# Substitutions in a minibinder against a TIGR03067 domain-containing protein

The target was a TIGR03067 domain-containing protein from Planctomycetia.

Target sequence: MADDESADTKDQTVQGTWVLQSAIAEGSTVLTKGAAEITLGKETYLTRMSGNVVDKGTYIENKNQKPWRMDLVSKQLDGKLQAIYKLEKGQLIVCYAIGKDTMRPKAFDAGRPGVVVITYKRK

Starting binder: EEEEEEEEEEEEEDSERRFFFNRRRRRRGYEEVWKDHLRRMRRLRRRLEERGASPEAWRAFRRRERAFRRFMRHDLGKNFERLLARVRRQ

Here is the predicted structure of the unmutated complex.
């Protein structure tokens, strides 16, 4: 089964548990491998750090355009994140604003001020 | 610390239903990540000092400090200042 019907379908879904490989903001590594895990269910997510749930909430995907969009409603932030994401080579890559401008990023530019790019790999 | 977890009051069982979102555990998770970052930055600072690093290298160091703080401020939201105070005491 190197075919993309079953394995690629699972790899094409965001559902599952993902281990953070890096988080990069303004060109700098702000979180290193293993610092966090995110588990995405059908419409919910949980984030853990060092075995502790640090956030949970809901998410919605929109794949009608590139980059694909993800909206998360976070209990920790008590608010909404407007993100973009992609699935690449077994990785989930997510980018959202962390500055005063909360608008959805247009690209995965880890050097751009005010955004973070997070790379996850399936657990 | 035992009294924080272990007063073991019967009321704590109602809190167990929310254990995935327990504030004490959330704080501990973020705190460990922050402490690890500070340890890494202390090691990096020492290396830069030992080699007499360039102004460019020091600018990159300071940029990393600011980036981490901005990221944590965003992710922690209202809890940022409280956690910062706890981390600084250590």
């Amino acid at each position: 089964m190197a075919d993309d019907e079953s394995a690629d379908t699972k790899d094409q879904t965001v559902q599952g548990t993902w281990v953070l490989q890096s988080a990069i903001a303004e060109g700098s590594t702000v979180l290193t491998k293993g610092a966090a895990e995110i588990t995405l269910g059908k419409e919910t997510y949980l984030t853990r750090m060092s075995g502790n749930v640090v956030d949970k909430g809901t998410y919605i995907e929109n794949k009608n355009q590139k980059p694909w969009r993800m909206d998360l409603v976070s209990k920790q932030l008590d608010g909404k994140l407007q993100a973009i994401y992609k699935l690449e080579k077994g990785q989930l890559i997510v980018c959202y604003a962390i500055g005063k401008d909360t608008m959805r990023p247009k690209a995965f530019d880890a050097g751009r001020p005010g955004v973070v790019v997070i790379t996850y790999k399936r657990k | 610390e035992e009294e924080e977890e272990e007063e073991e009051e019967e009321e704590e069982e109602d809190s167990e239903r929310r254990f995935f979102f327990n504030r004490r555990r959330r704080r501990r998770g973020y705190e460990e990540v922050w402490k690890d970052h500070l340890r890494r930055m202390r090691r990096l600072r020492r290396r830069l000092e030992e080699r007499g690093a360039s102004p460019e290298a020091w600018r990159a160091f300071r940029r990393r400090e600011r980036a981490f703080r901005r990221f944590m401020r965003h992710d922690l939201g209202k809890n940022f200042e409280r956690l910062l105070a706890r981390v600084r005491r250590q």

All structures and effects on binding described here were computed, not measured.

Round 1. Y30I and H74F changed both binder helices. Y30, in helix 1, had rested on target M49 and V54, while H74, in helix 2, had touched target Y96 and I98 and hydrogen-bonded to the A97 backbone. Against the starting sequence, the pair likely lost on binding by a wide margin. I30 kept only V54, and F74 lay against target I98, G99 and T102. The shorter isoleucine may have left M49 poorly covered, but the two effects could not be separated.

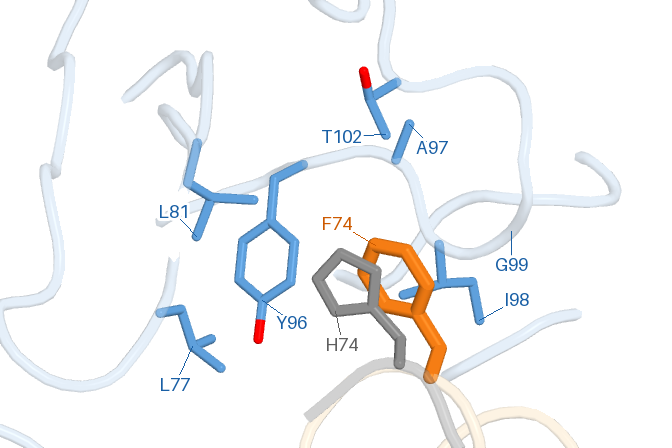
H74F near target Y96, A97, I98, G99 and T102, with the old side chain gray, the new one orange and target residues blue. The close-ups each come from a single predicted structure, whose polar contacts are dashed; the description keeps to bonds found in a majority of the models.

Round 2. G29H added a side chain in helix 1, where glycine had only grazed target M49, N52 and V54. Binding dropped sharply, per the model. H29 pressed on all three and hydrogen-bonded to N52, but binder Y30 lost target V54, binder V33 lost target M49, and binder R64 lost its hydrogen bond to the target T29 backbone. The ring probably acted as a wedge, gaining contacts at its neighbours' expense.

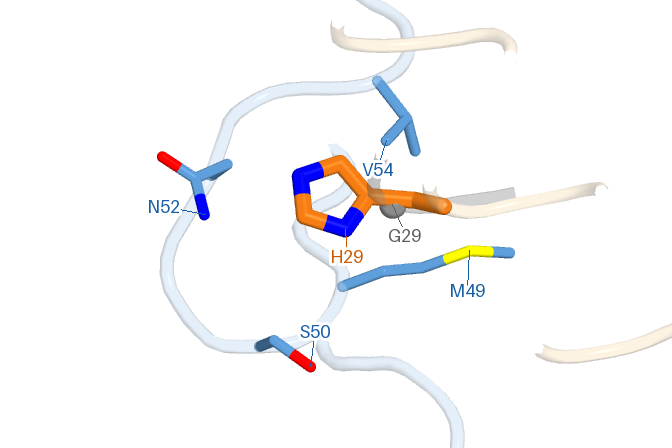
G29H beside target M49, S50, N52 and V54.

Round 3. W34M replaced a helix 1 tryptophan that had no persistent contact with the target. Predicted binding rose, and this variant became the parent sequence. M34 made no lasting contact either, although binder E16 gained a salt bridge to target K75 and binder F19 settled against target D55. An indirect effect on the binder's own packing is possible, but the contacts did not establish the cause.

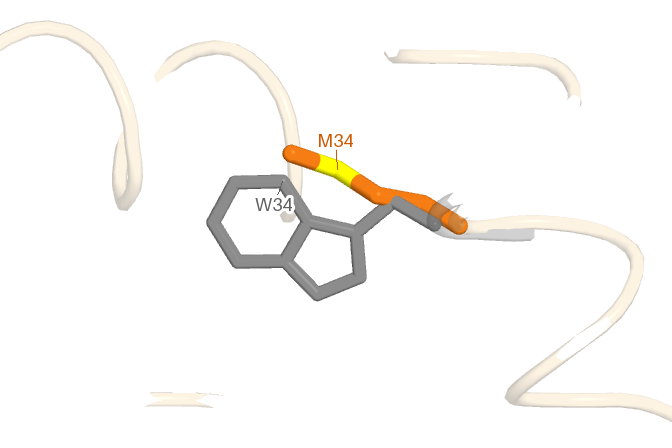
W34M, with no target residue near enough to be drawn.

Round 4. R25A trimmed a helix 1 arginine that had just brushed target N52. The substitution was predicted to spare affinity, and was not kept. A25 skimmed target N52, V53 and V54, suggesting that the long side chain had contributed little. Binder R26 gained a hydrogen bond to the target V54 backbone and binder R70 met target I98, while the loop contacts acquired in round 3 disappeared.

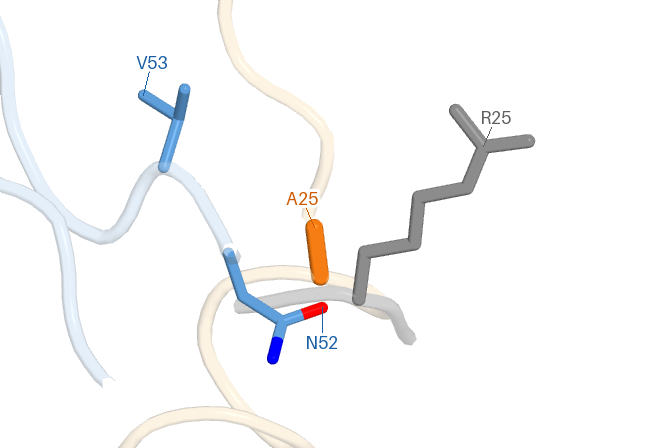
R25A beside target N52 and V53.

Round 5. F19E was combined with H74F. Binder loop residue F19 had lain across target V53 through K56, K75 and Q76, and H74 had touched target L77, Y96 and I98 while bonding to the A97 backbone. The modelled grip loosened relative to the parent sequence. E19 made no stable contact, binder E16 lost its salt bridge, and F74 sat against target L81, Y96 and I98. Glutamate probably preferred solvent to the surface the ring had covered, though either substitution could have been responsible.

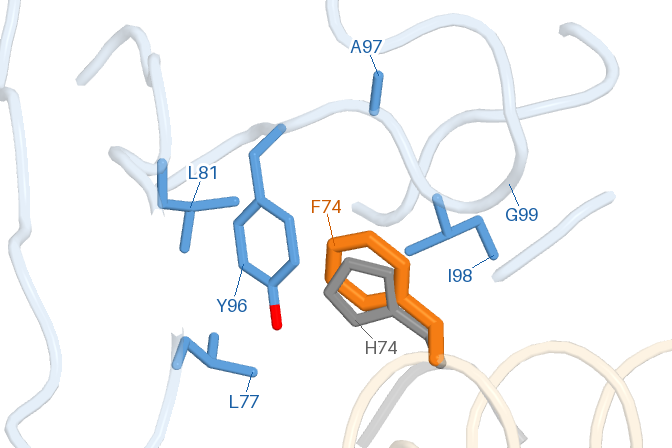
H74F among target L77, L81, Y96, A97 and I98.

Round 6. R26V and F68D altered the helix 1 residue lying on target V54 and the helix 2 ring lying on target V30, respectively. Against the parent sequence, they likely lost heavily on binding. The binder could no longer be placed reliably, so there were no new contacts to interpret. A carboxylate facing valine would be expected to be costly, but R26V may also have contributed.

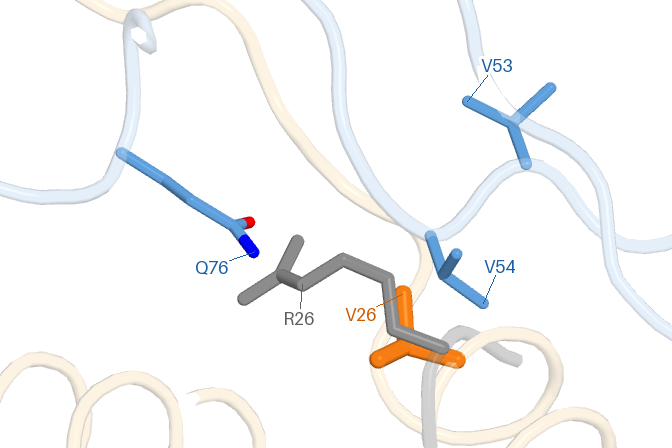
R26V near target V53, V54 and Q76.

Round 7. F68R alone replaced the ring resting on target V30. Binding fell steeply, according to the model, and again no dependable binding orientation emerged. Changing this position was therefore enough to unsettle the predicted complex, presumably because a charged group is hard to bury against a nonpolar patch of strand.

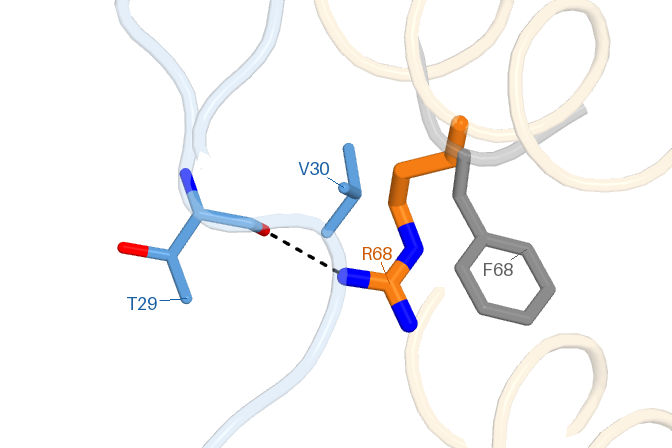
F68R beside target T29 and V30.

Round 8. H74W enlarged the histidine that had met target L77, Y96, I98 and the A97 backbone. Given this substitution, computed binding dropped. W74 touched target L81, Y96, I98 and G99, without the A97 hydrogen bond. Binder A67 left target A25, binder D75 lost its backbone hydrogen bond to target Q76, and the binder's E16 salt bridge broke. The indole may have been too bulky for helix 2 to stay well seated.

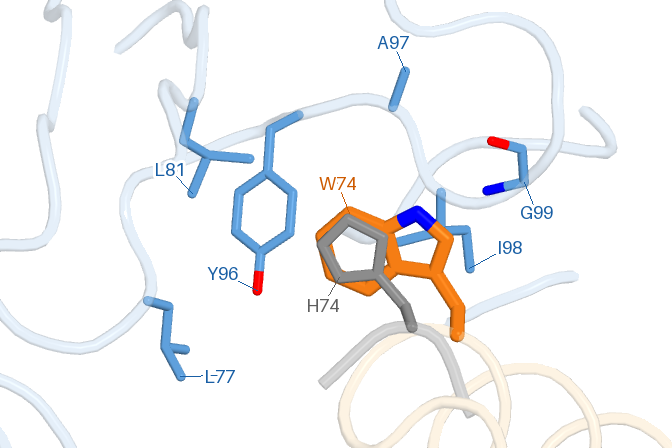
H74W among target L77, L81, Y96, I98 and G99.

Round 9. R25I changed the arginine at the edge of target N52, and F68L changed the ring on target V30. Together they severely compromised predicted affinity, leaving the binder's placement uncertain. Since position 25 had tolerated alanine, F68L was the likelier cause, although a β-branched isoleucine in the helix could have had its own cost.

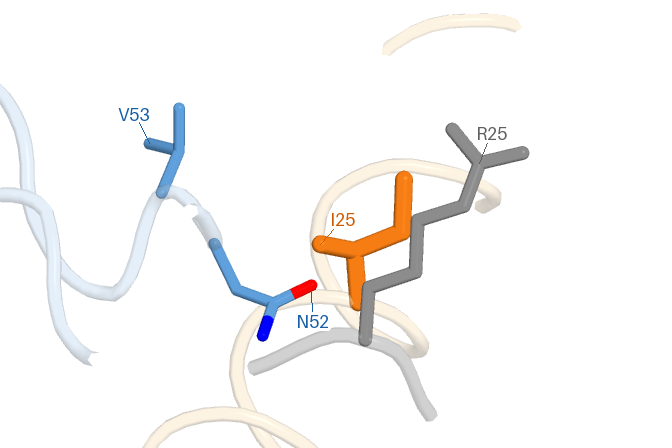
R25I near target N52 and V53.

Round 10. F68L was paired with D75L, both in helix 2. F68 had covered target V30, and the D75 backbone had hydrogen-bonded to target Q76. The predicted grip loosened greatly. Both leucines preserved those contacts, but the binder shifted: its Y30 reached target Q76, its H37 met target L31, and its F19 left target D55 and K56. With round 9, this suggested that position 68 needed phenylalanine's size or flat shape as well as its hydrophobicity, though F68L was never tested alone.

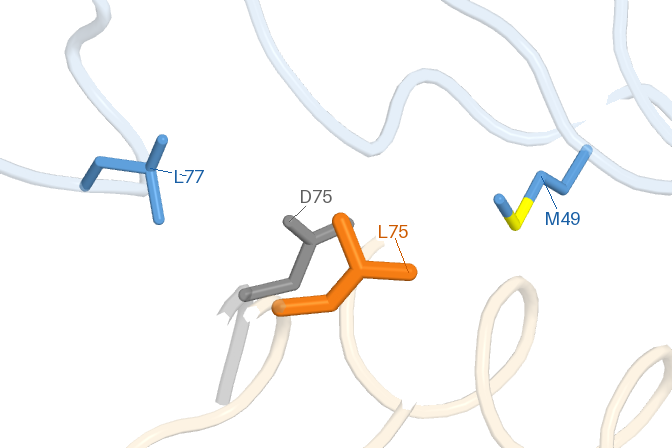
D75L near target M49 and L77.

Round 11. E16D shortened the binder loop residue salt-bridged to target K75, and R25P replaced the arginine grazing target N52. Against the parent sequence, the pair likely tied on binding, and it was not carried forward. D16 lost the bridge and binder F19 lost much of its packing, while binder R26 and R70 gained the same contacts as in round 4. The loop contacts thus appeared replaceable, and proline was perhaps tolerated because it sat early in helix 1.

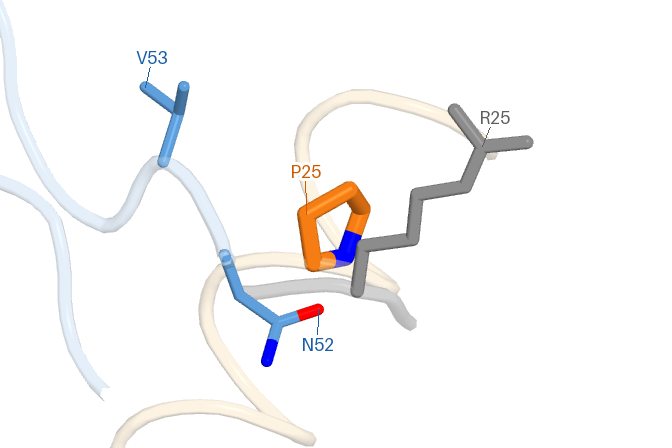
R25P beside target N52 and V53.

Round 12. R63K exchanged basic residues at a helix 2 position in glancing contact with target S28. Binding held steady in the model, and the parent sequence stayed. K63 leaned on target E26 and hydrogen-bonded to its backbone. At the interface rim, such a bond probably did little more than replace one with water.

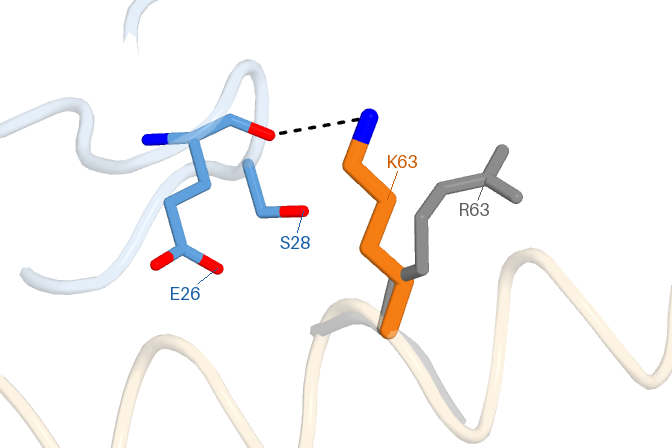
R63K near target E26 and S28.

Round 13. R63N put a short, neutral amide in place of the same arginine beside target S28. Expected binding stayed level, and the substitution was not retained. N63 touched S28 just as lightly, so neither length nor charge seemed important here.

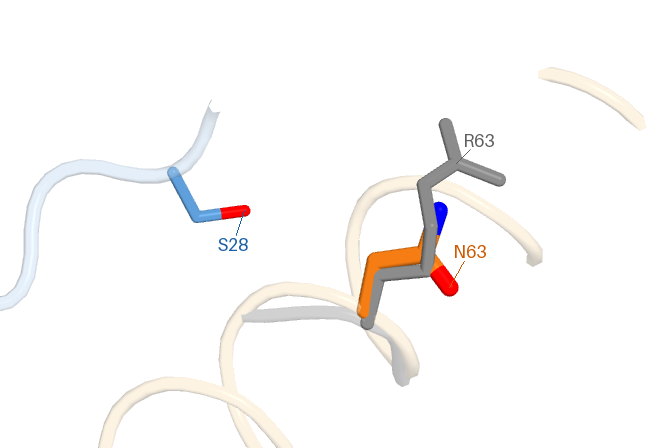
R63N beside target S28.

Round 14. G29S and Y30F changed neighbours in helix 1, where G29 had skimmed target M49, N52 and V54 and Y30 had covered M49 and V54. The pair was predicted to compromise affinity badly. S29 hydrogen-bonded to N52 and the M49 backbone, and F30 kept the ring contacts. However, binder E32 left target S50, and binder V33 and R64 lost the same contacts as in round 2. That repetition pointed to crowding at position 29, although removing the tyrosine hydroxyl may also have mattered.

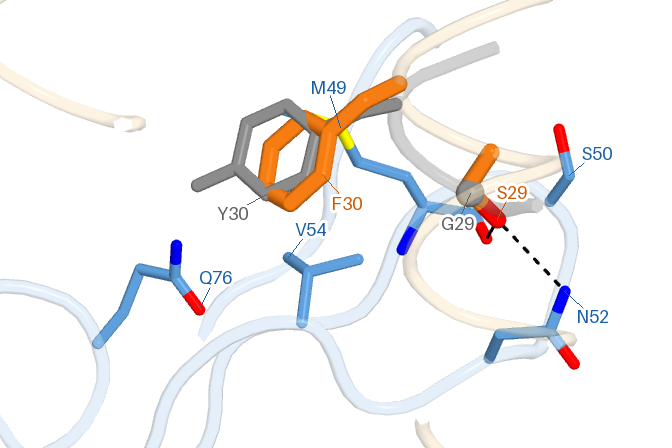
G29S and Y30F among target M49, S50, N52, V54 and Q76.

Round 15. E32D shortened the helix 1 glutamate lying on target S50, and D75T replaced the aspartate whose backbone bonded to target Q76. The modelled grip neither tightened nor loosened, leaving the parent sequence in place. D32 hydrogen-bonded to S50, while T75 only brushed target Q76 and L77. Binder Y30 gained a hydrogen bond to the target V54 backbone, and binder H74 lost target Y96 and A97. Gains on one helix may have offset losses on the other.

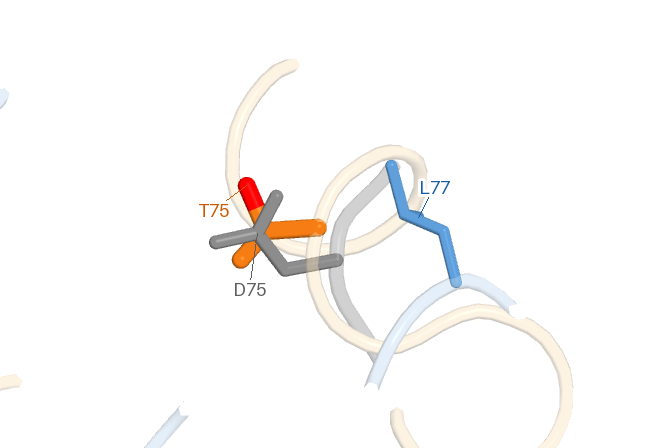
D75T beside target L77.

Round 16. H74F and D75F put adjacent phenyl rings on helix 2. H74 had contacted target L77, Y96, I98 and the A97 backbone, whereas D75 had offered only its backbone bond to target Q76. Against the parent sequence, the pair likely won on binding, and both were kept. F74 nestled against target L77, L81 and I98, while F75 retained the Q76 bond and covered L77 and Y96. Binder R26 and Y30 gained hydrogen bonds to target Q76 and the V54 backbone, respectively, although the round 3 loop contacts were lost. Because H74F had appeared in two losing pairs, the gain plausibly came from F75 or from both rings sharing this hydrophobic patch; neither was tested alone.

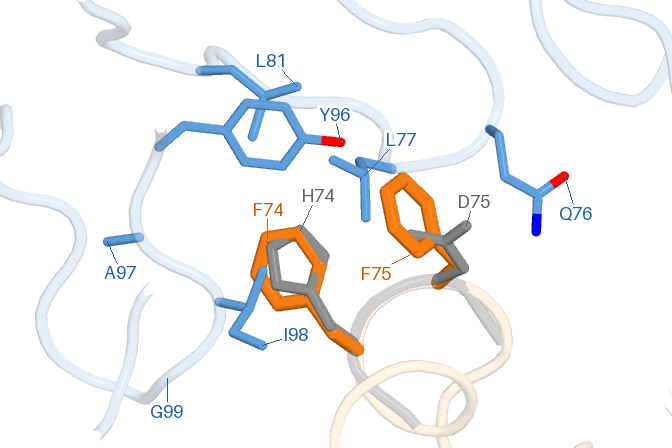
H74F and D75F among target Q76, L77, L81, Y96 and I98.

The best design carried W34M, H74F and D75F. It was predicted to bind far better than the start, with a confidently modelled interface.

Final binder: EEEEEEEEEEEEEDSERRFFFNRRRRRRGYEEVMKDHLRRMRRLRRRLEERGASPEAWRAFRRRERAFRRFMRFFLGKNFERLLARVRRQ

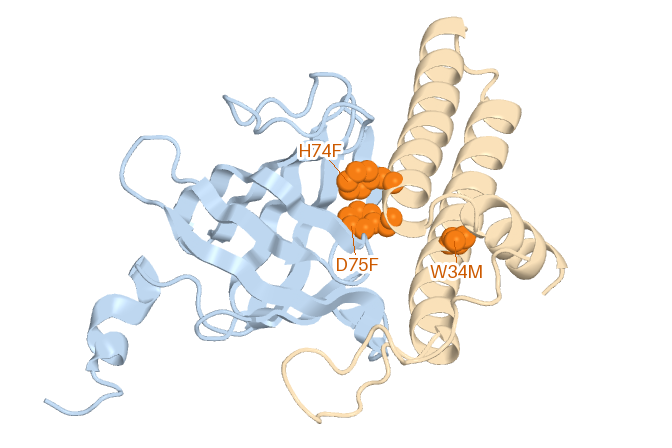
The final complex, with the target pale blue, the binder pale orange and the W34M, H74F and D75F side chains as orange spheres.

The predictions favored a binder with an aromatic face on helix 2: F68 on target V30, F71 on target V30, L31, I98 and V116, and F74 with F75 over target L77, L81, Y96 and I98. On helix 1, they favored glycine at 29 beside a tyrosine at 30 covering target M49 and V54, and methionine over tryptophan at 34, outside the contact surface. Binder R26, R64 and R70 supplied polar links to target Q76, T29 and E26, though none was tested in isolation. Binder positions 16, 25, 32 and 63 allowed some latitude. The predictions argued against charged or aliphatic replacements for F68, added bulk at 29 and tryptophan at 74, and, less certainly, against isoleucine at 30 or glutamate at 19.